# Sequence changes in a minibinder against a sigma-70 family RNA polymerase sigma factor

The target was the RNA polymerase sigma factor, sigma-70 family, from Bernardetiaceae.

Target sequence: MIQSQLHILPEQANEEQQILAAQKDSKNFRCLYEANYEAIFRFLYRKANDEALAADLTAQTFIKALTNIQKFEYKGVPFSAWLYRIASNEFLKYYRKQKRMPVYSLEEETAKKLTNFSEELADERQQERIDQLKKVLETLKTKDMQMIELRFFEDKSFKEIGFILETTESAAKMRIYRIIEKIKESVSKQ

Starting binder sequence, the first parent sequence: MLDIEEFKEYQFFYQLKFFFERFENYTDEQLKAELLKYLPNSSEEEAEEMVKRGREVLDEVKKQ

Structure prediction before any mutation:
């Protein structure tokens, strides 16, 4: 416990100082923005598949982060997880206004990562498994698809996913494993 | 003091810089085509000017 203070990582210590500085003077927020811009933009672009919409949602995300920086507290996750929570909420808010379900574009490399996670799906007929996986993903509830995205597309930990989606680490882990089992069962029924 | 409009302006230029860095190996015609997808309300003449100015700004940064 006490050893953690002696082993503070330079990156996390710098980020804490940057956050405190931004809380005192909003001009200091620019370094946090620059450090996280690309990750947030690509996350939203993958969901929206539209450059202008992704840029707009990214801008709205950081405006909201700036205006709410006083409320930020480390809760065992990095600052980026807080940004992902805001970004996810801005995306869902946009699509609720459109009264449409989000249409997720699954990149082939990410689909391969997901099939390789399940040994049953990583066989010689992988392209057929990828196609089957895409169909199964289209049947997932929005929150379940968000968990798969964060885990396998954004490489977030279960702790981060719980924070981003406003649930617990254990609930996120359990739900993700259930989704993986559901996917395995659906694909294996050839 | 917090200035939302100043931050919005900063974001606009940062996103434009990110766009030009992302596509730096494109020809000017390719870059114009991508820019028009990014800013669909821009005219072709506006896009050509933005490509020219964006290249100049990026070149100035690289000299430092």
């Amino acid at each position: 416990m006490i050893q953690s203070q002696l082993h503070i990582l330079p990156e996390q210590a710098n980020e804490e100082q940057q956050i405190l500085a931004a809380q005192k003077d909003s001009k200091n927020f620019r370094c946090l923005y620059e450090a996280n811009y690309e990750a947030i933009f690509r996350f939203l672009y993958r969901k929206a598949n539209d450059e202008a919409l992704a840029a707009d949602l990214t801008a709205q995300t950081f405006i909201k982060a700036l205006t709410n920086i006083q409320k930020f507290e480390y809760k065992g996750v990095p600052f980026s997880a807080w940004l992902y929570r805001i970004a996810s909420n801005e995306f869902l808010k946009y699509y609720r206004k459109q009264k449409r379900m989000p249409v997720y574009s699954l990149e082939e490399e990410t689909a391969k990562k997901l099939t390789n996670f399940s040994e049953e799906l990583a066989d010689e007929r992988q392209q057929e498994r990828i196609d089957q996986l895409k169909k199964v993903l289209e049947t997932l509830k929005t929150k379940d698809m968000q968990m798969i995205e964060l885990r396998f597309f954004e490489d977030k930990s279960f702790k981060e996913i719980g924070f981003i989606l406003e649930t617990t680490e254990s609930a996120a882990k359990m739900r993700i494993y259930r989704i993986i089992e559901k996917i395995k069962e659906s694909v294996s029924k050839q | 003091m917090l200035d939302i409009e100043e931050f919005k302006e900063y974001q606009f230029f940062y996103q434009l810089k990110f766009f030009f860095e992302r596509f730096e190996n494109y020809t000017d015609e390719q870059l114009k085509a991508e820019l028009l997808k990014y800013l669909p309300n821009s005219s072709e003449e506006e896009a050509e000017e933005m490509v020219k100015r964006g290249r100049e700004v990026l070149d100035e940064v690289k000299k430092q």

All structures and outcomes below were computed; no binder described here was made or tested in a laboratory, and every effect on binding is a prediction.

## 1. E6D and Y38L

The first step combined two mutations in the binder. E6→D shortened an acidic side chain on the first helix, where E6 formed a salt bridge with the target's R30. Y38→L replaced an aromatic residue on the third helix that lay against the target's E51 and A55.

The modelled interface deteriorated sharply, and the parent sequence was kept. The pair left no binding pose that the prediction could support with confidence, so no new contacts can be described. Aspartate keeps the negative charge but reaches less far, and leucine lacks the tyrosine's ring and hydroxyl. Either loss might have contributed; the step does not separate them.

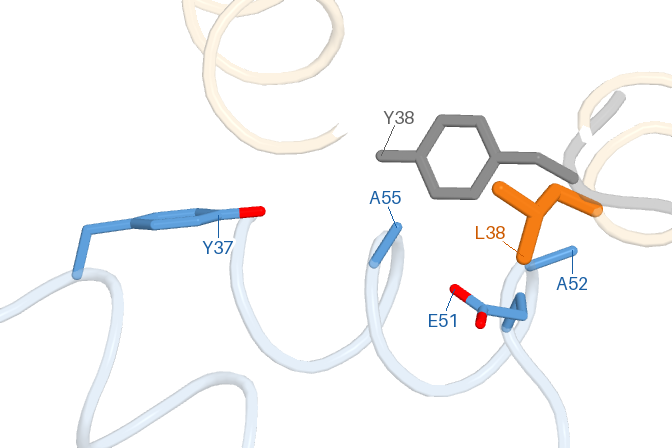
Close-up of Y38L laid onto the parent's pose, with the old side chain in gray, the new one in orange and the target's Y37, E51, A52 and A55 in blue. Dashes in these pictures mark polar contacts in a single prediction; the text follows the consensus of the predictions, so the two can differ.

## 2. L36K and E44D

Two binder positions away from the target were changed next. L36→K put a positive charge in place of a greasy side chain on the third helix, and E44→D shortened an acidic residue on the fourth. Neither L36 nor E44 had a steady contact with the target.

The modelled interface improved, and both mutations were carried into a new parent sequence. K36 and D44 still made no steady contact with the target. The contacts therefore do not explain the gain. An indirect effect through the binder's own fold or solubility is possible, but nothing here demonstrates it or divides the credit.

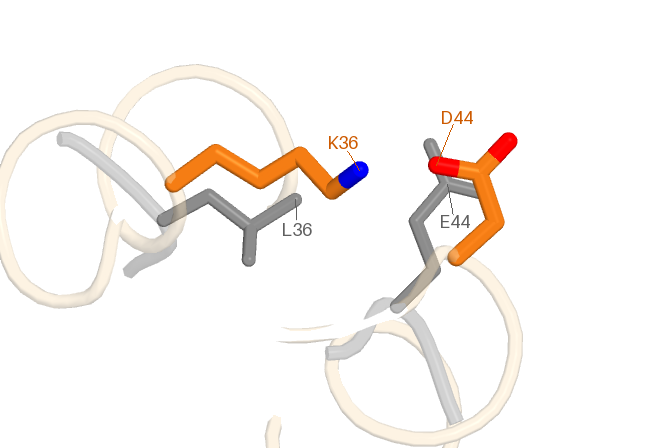
Close-up of L36K and E44D, with no target residue close enough to be drawn.

## 3. Y10F, Q15L and Y38L

This step changed three binder residues. On the first helix, Y10 lay against the target's R30 and Y33 and hydrogen-bonded to E34, while Q15 hydrogen-bonded to Y37 and rested on Y37 and A55. On the third helix, Y38 touched E51, A52 and A55. The mutations were Y10→F, Q15→L and Y38→L.

Compared with the parent sequence, the modelled interface was far worse, and none of the three was kept. The variant had no reliably predicted placement on the target. A plausible reason is lost polarity: phenylalanine has no hydroxyl for the bond to E34, and leucine has no amide for the bond to Y37. The share of each mutation is unknown.

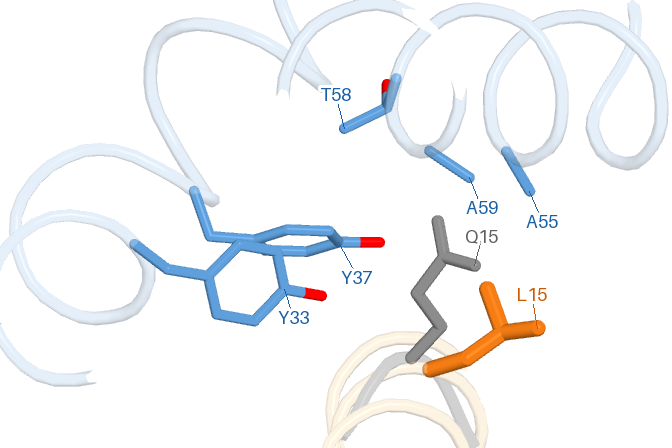
Close-up of Q15L laid onto the parent's pose, with the target's Y33, Y37, A55, T58 and A59.

## 4. Y10W, Q11Y and F18M

Three first-helix residues of the binder were altered. Y10→W enlarged the ring system beside the target's R30 and Y33, at the position that also bonded to E34. Q11→Y replaced a glutamine that lay against Y33 and A59 and whose side chain hydrogen-bonded to the backbone of A59. F18→M removed a ring that touched Y37, E38 and F41.

A large deterioration of the modelled interface followed, and the parent sequence stood. The binding pose was no longer predicted with confidence. Q11Y exchanged a compact amide for a bulky ring beside the small A59, which may have disturbed the fit, although the other two mutations could equally have mattered.

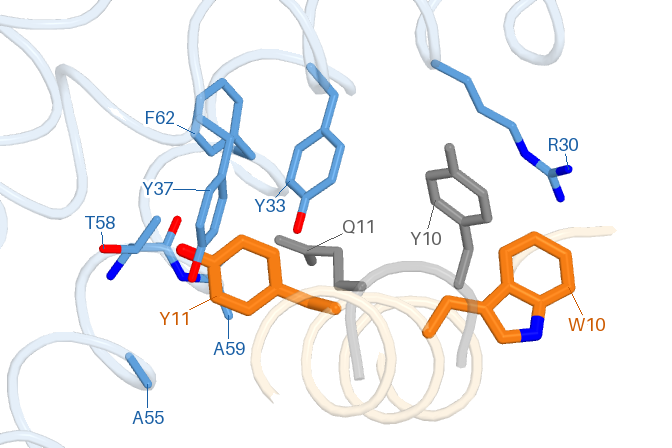
Close-up of Q11Y and Y10W laid onto the parent's pose, with the target's R30, Y33, Y37, A55, T58, A59 and F62.

## 5. E21K and V57I

Here E21→K reversed a charge on the binder's second helix, and V57→I lengthened a nonpolar side chain on its fourth. Neither original residue had a steady contact with the target.

The modelled interface held about level with the parent sequence, so neither mutation was carried forward. K21 and I57 also stayed clear of the target. Elsewhere, the binder's E6 gained a salt bridge with the target's K27, a reasonable pairing of opposite charges, but this came without a clear overall benefit.

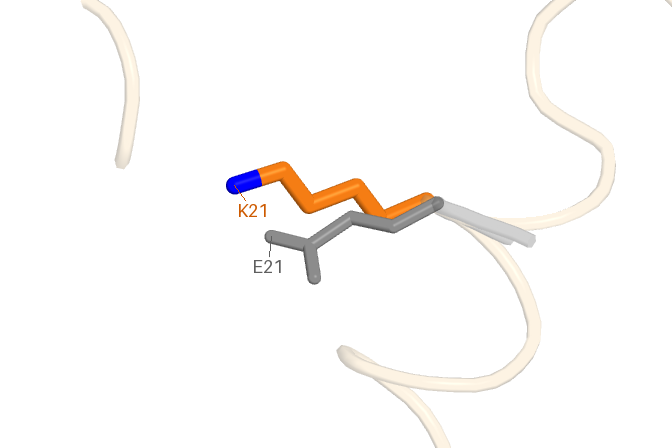
Close-up of E21K, with no target residue close enough to be drawn.

## 6. Y10F, Q11R and Y14H

The first helix was changed at three contact positions. Y10→F removed the hydroxyl from the residue beside the target's R30 and Y33 that bonded to E34. Q11→R replaced the glutamine beside Y33 and A59, which bonded to the backbone of A59. Y14→H changed the ring that rested on Y33, E34 and Y37.

The modelled interface deteriorated by a wide margin, leaving the parent sequence unchanged. No trustworthy complex was predicted for the triple variant. Arginine is longer than glutamine and carries a full positive charge, so it may have been hard to accommodate beside A59. That remains an inference, since all three positions changed together.

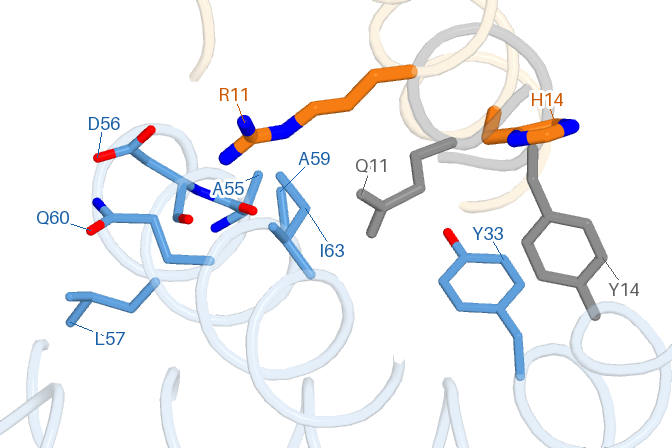
Close-up of Y14H and Q11R laid onto the parent's pose, with the target's Y33, A55, D56, L57, A59, Q60 and I63.

## 7. F7R and Y38W

F7, on the binder's first helix, sat among the target's F29, Y33, F62, I63 and L66, and F7→R put a long, charged side chain there. Y38→W, on the third helix, substituted a larger aromatic residue where tyrosine touched E51, A52 and A55.

Again the parent sequence was retained, because the modelled interface became far worse. The prediction gave no dependable arrangement of the two proteins. The likeliest contributor is the positive charge at position 7, which is poorly suited to mostly nonpolar surroundings. The effect of Y38W cannot be judged separately.

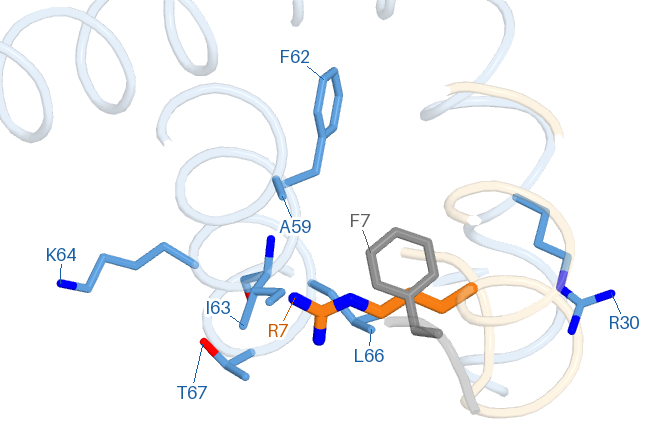
Close-up of F7R laid onto the parent's pose, with the target's R30, A59, F62, I63, K64, L66 and T67.

## 8. D3L, F18Y and R22L

Three regions of the binder were changed together. D3→L removed a negative charge from the loop before the first helix, where D3 made only slight contact with the target's S26. F18→Y added a hydroxyl to the ring near Y37, E38 and F41. R22→L, on the second helix, replaced an arginine that lay against F41 and formed a salt bridge with E51.

The outcome was a marked deterioration in the modelled interface, and all three mutations were dropped. The combined variant could not be placed with confidence. Leucine cannot pair with E51's negative charge, which offers one possible reason, but the contributions of D3L and F18Y are unresolved.

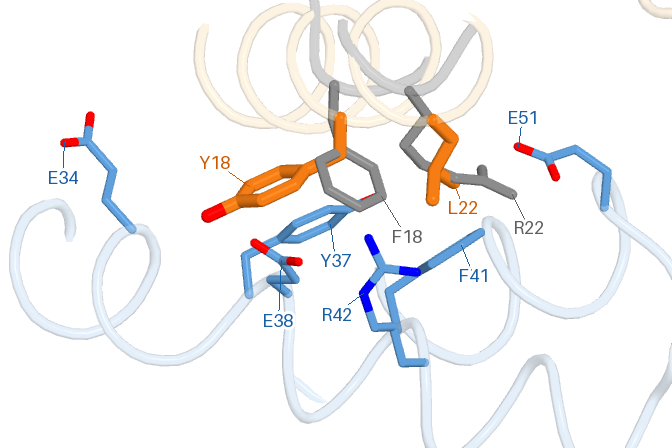
Close-up of F18Y and R22L laid onto the parent's pose, with the target's E34, Y37, E38, F41, R42 and E51.

## 9. L35F, V57I and V61I

This step enlarged three nonpolar side chains in the binder: L35→F on the third helix, and V57→I and V61→I on the fourth. None of the original residues had a steady contact with the target.

The modelled interface improved greatly, and all three mutations joined L36K and E44D in the new parent sequence. F35, I57 and I61 made no steady target contacts themselves. Elsewhere, I4 moved from the target's T67 to L66, and E6 gained contact and a salt bridge with K27. Q15 no longer rested on A55's side chain, and R22 no longer lay against F41.

With gains and losses both present, the contacts do not fully explain the result. Larger nonpolar side chains may have steadied the binder's own packing, but that is only an inference, and no single mutation can take the credit.

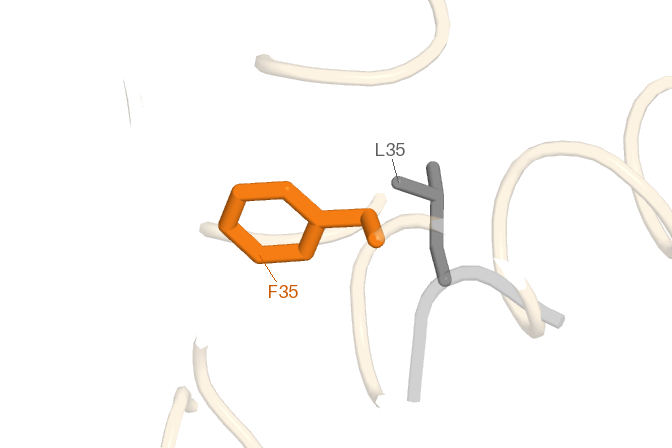
Close-up of L35F, with the old binder laid onto the new pose and no target residue close enough to be drawn.

## 10. L2S, Q11L and F18V

L2→S put a small polar residue in the binder's opening loop, where leucine touched the target's S26 and L66. On the first helix, Q11→L replaced the glutamine that lay against Y33, A59 and I63 and bonded to the backbone of A59. F18→V trimmed the ring resting on Y37 and E38.

Relative to the parent sequence, the modelled interface deteriorated severely, so these mutations were not kept. Confidence in the binding pose was lost. Leucine is similar in size to glutamine but cannot form the hydrogen bond to A59, a possible contributor alongside the smaller side chains at positions 2 and 18.

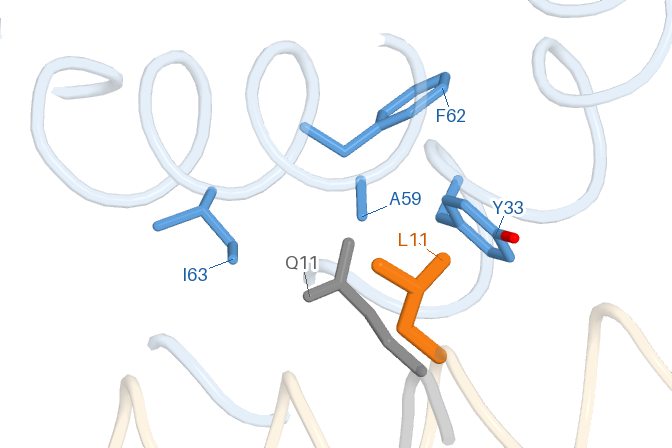
Close-up of Q11L, with the target's Y33, A59, F62 and I63.

## 11. F7L, Q15E and R22N

F7→L kept a nonpolar residue but removed the ring among the target's F29, Y33, F62, I63 and L66. Q15→E gave a negative charge to the position that touched and hydrogen-bonded to Y37 and also bonded to the backbone of A55. R22→N replaced the binder's salt-bridge partner for E51 with a shorter, neutral side chain.

The parent sequence remained in place after a large fall in the quality of the modelled interface. No confident contacts could be assigned to the variant. Losing the charge pairing with E51 is one plausible cause, though the step does not distinguish it from the changes at F7 and Q15.

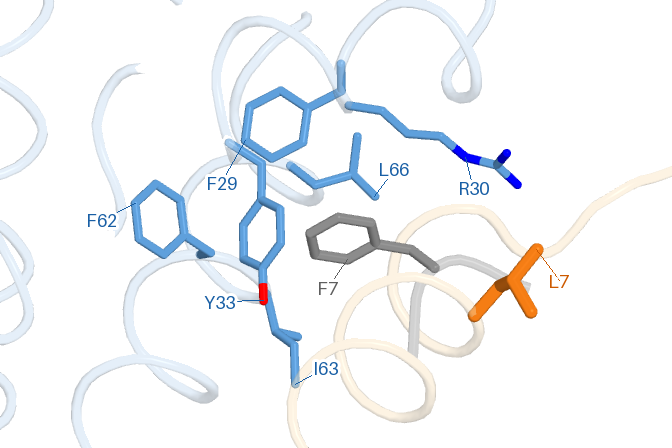
Close-up of F7L laid onto the parent's pose, with the target's F29, R30, Y33, F62, I63 and L66.

## 12. E6R and Y14K

Both mutations introduced positive charge on the binder's first helix. E6→R replaced the acidic residue that formed salt bridges with the target's K27 and R30. Y14→K replaced the aromatic residue that lay against Y33, E34 and Y37.

The modelled interface deteriorated heavily, and neither mutation was adopted. The predicted complex lost its reliable pose. Arginine at position 6 would face two positive target residues, so like-charge repulsion is a reasonable inference; the loss of Y14's ring may also have counted.

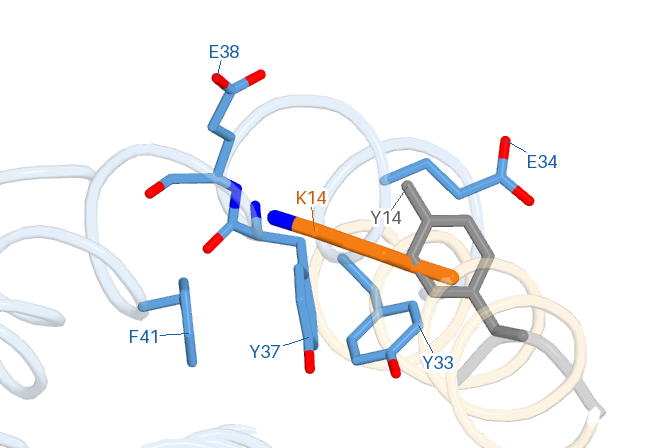
Close-up of Y14K laid onto the parent's pose, with the target's Y33, E34, Y37, E38 and F41.

## 13. Y10M, F19L and R22K

Y10→M removed the ring and hydroxyl from the binder residue that touched the target's R30 and Y33 and bonded to E34. F19→L, in the loop after the first helix, took away a ring lying against F41, E51 and A55. R22→K kept a positive charge at the position that paired with E51.

Once more the modelled interface became much worse, and the parent sequence was retained. The variant had no well-supported pose. Since lysine preserves the charge at position 22, charge loss cannot be the explanation. The two missing aromatic rings are plausible contributors, but their effects were not isolated.

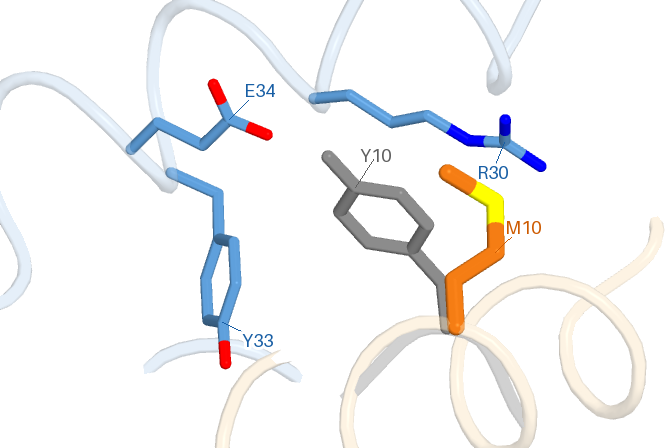
Close-up of Y10M laid onto the parent's pose, with the target's R30, Y33 and E34.

## 14. I4L, Y10Q and Q15A

On the binder's first helix, I4→L changed the branching of a nonpolar side chain that touched the target's L66. Y10→Q replaced the tyrosine beside R30 and Y33 that bonded to E34. Q15→A removed the amide that hydrogen-bonded to Y37 and to the backbone of A55.

A steep deterioration in the modelled interface ruled out carrying the set forward. Its placement on the target was not predicted with confidence. Alanine cannot replace the side-chain hydrogen bonds of Q15, and glutamine lacks the ring of Y10. Either could have contributed, whereas I4L was the milder chemical change.

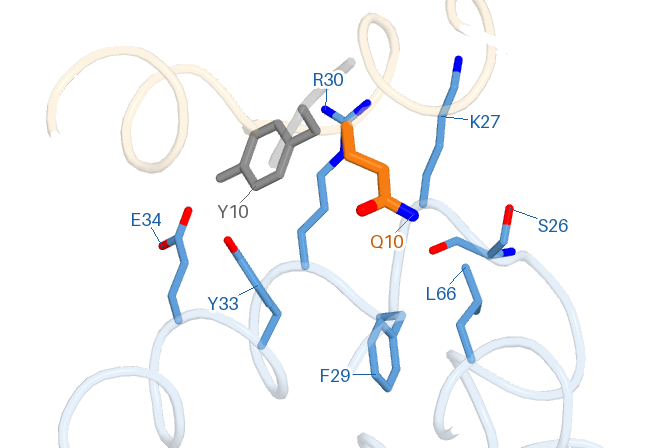
Close-up of Y10Q laid onto the parent's pose, with the target's S26, K27, F29, R30, Y33, E34 and L66.

## 15. F18V and R22E

F18→V reduced the binder's aromatic contact with the target's Y37 and E38 to a smaller nonpolar side chain. R22→E reversed the charge of the residue that formed a salt bridge with E51.

The modelled interface was far poorer than that of the parent sequence, which was left unchanged. No confident pose emerged for the pair. Glutamate at position 22 would place a negative charge near E51, making repulsion a likely factor, although F18V may also have weakened the fit.

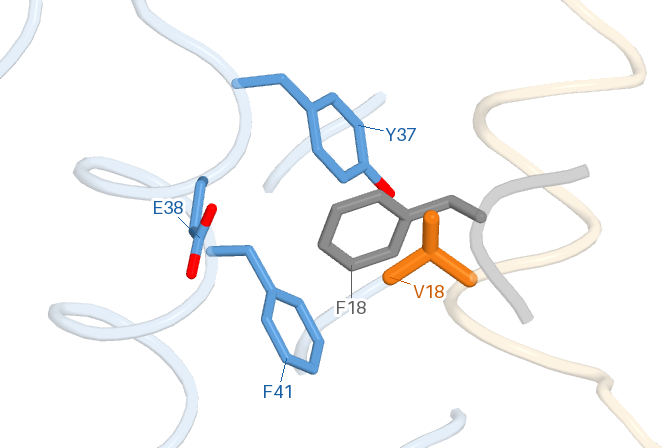
Close-up of F18V laid onto the parent's pose, with the target's Y37, E38 and F41.

## Final design

The best design overall was the parent sequence established in step 9, carrying L35F, L36K, E44D, V57I and V61I. Its modelled interface was far better than that of the starting binder.

Final binder sequence: MLDIEEFKEYQFFYQLKFFFERFENYTDEQLKAEFKKYLPNSSDEEAEEMVKRGREILDEIKKQ

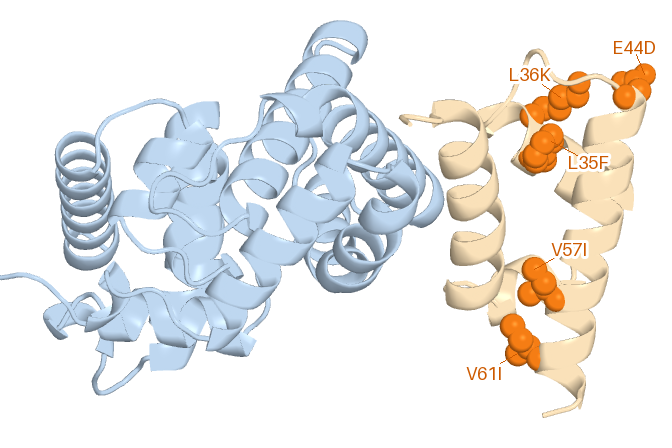
The whole final complex, with the target in pale blue, the binder in pale orange and the side chains that differ from the start as orange spheres.

## What this target wants from a binder

The predictions favor a first helix that presents both aromatic and polar side chains. F7 fills a mostly nonpolar site formed by the target's F29, Y33, F62, I63 and L66; neither arginine nor leucine was tolerated there in the combinations tried. Y10 and Y14 add aromatic contacts around Y33, and Y10 also bonds to E34. Every set replacing either tyrosine fared far worse, including those that kept a ring at position 10.

Between these rings, Q11 and Q15 provide hydrogen bonds to the backbones of A59 and A55, and Q15 also bonds to Y37. The predictions favor keeping both amides. Nearby, F18 and F19 supply further aromatic contacts.

Charge should complement the target. An acidic residue suits position 6, facing K27 and R30, and E6D's poor showing alongside Y38L hints that glutamate's length may matter too. A basic residue suits position 22, facing E51. Arginine is the safest choice there, because the one set containing lysine also failed, though with two other mutations. At the edge of the interface, L2 and I4 offer nonpolar contact with L66.

These lessons carry a common doubt: every step changed more than one residue, so no position was tested alone. Y38 shows the limits clearly. Sets that changed it did badly, yet it is not among the final design's listed contacts.

Both improvements came from residues that do not touch the target. The predictions therefore favor leaving the contact surface largely intact and seeking gains in the supporting helices, while avoiding mismatched charges, lost amides and trimmed rings at the interface.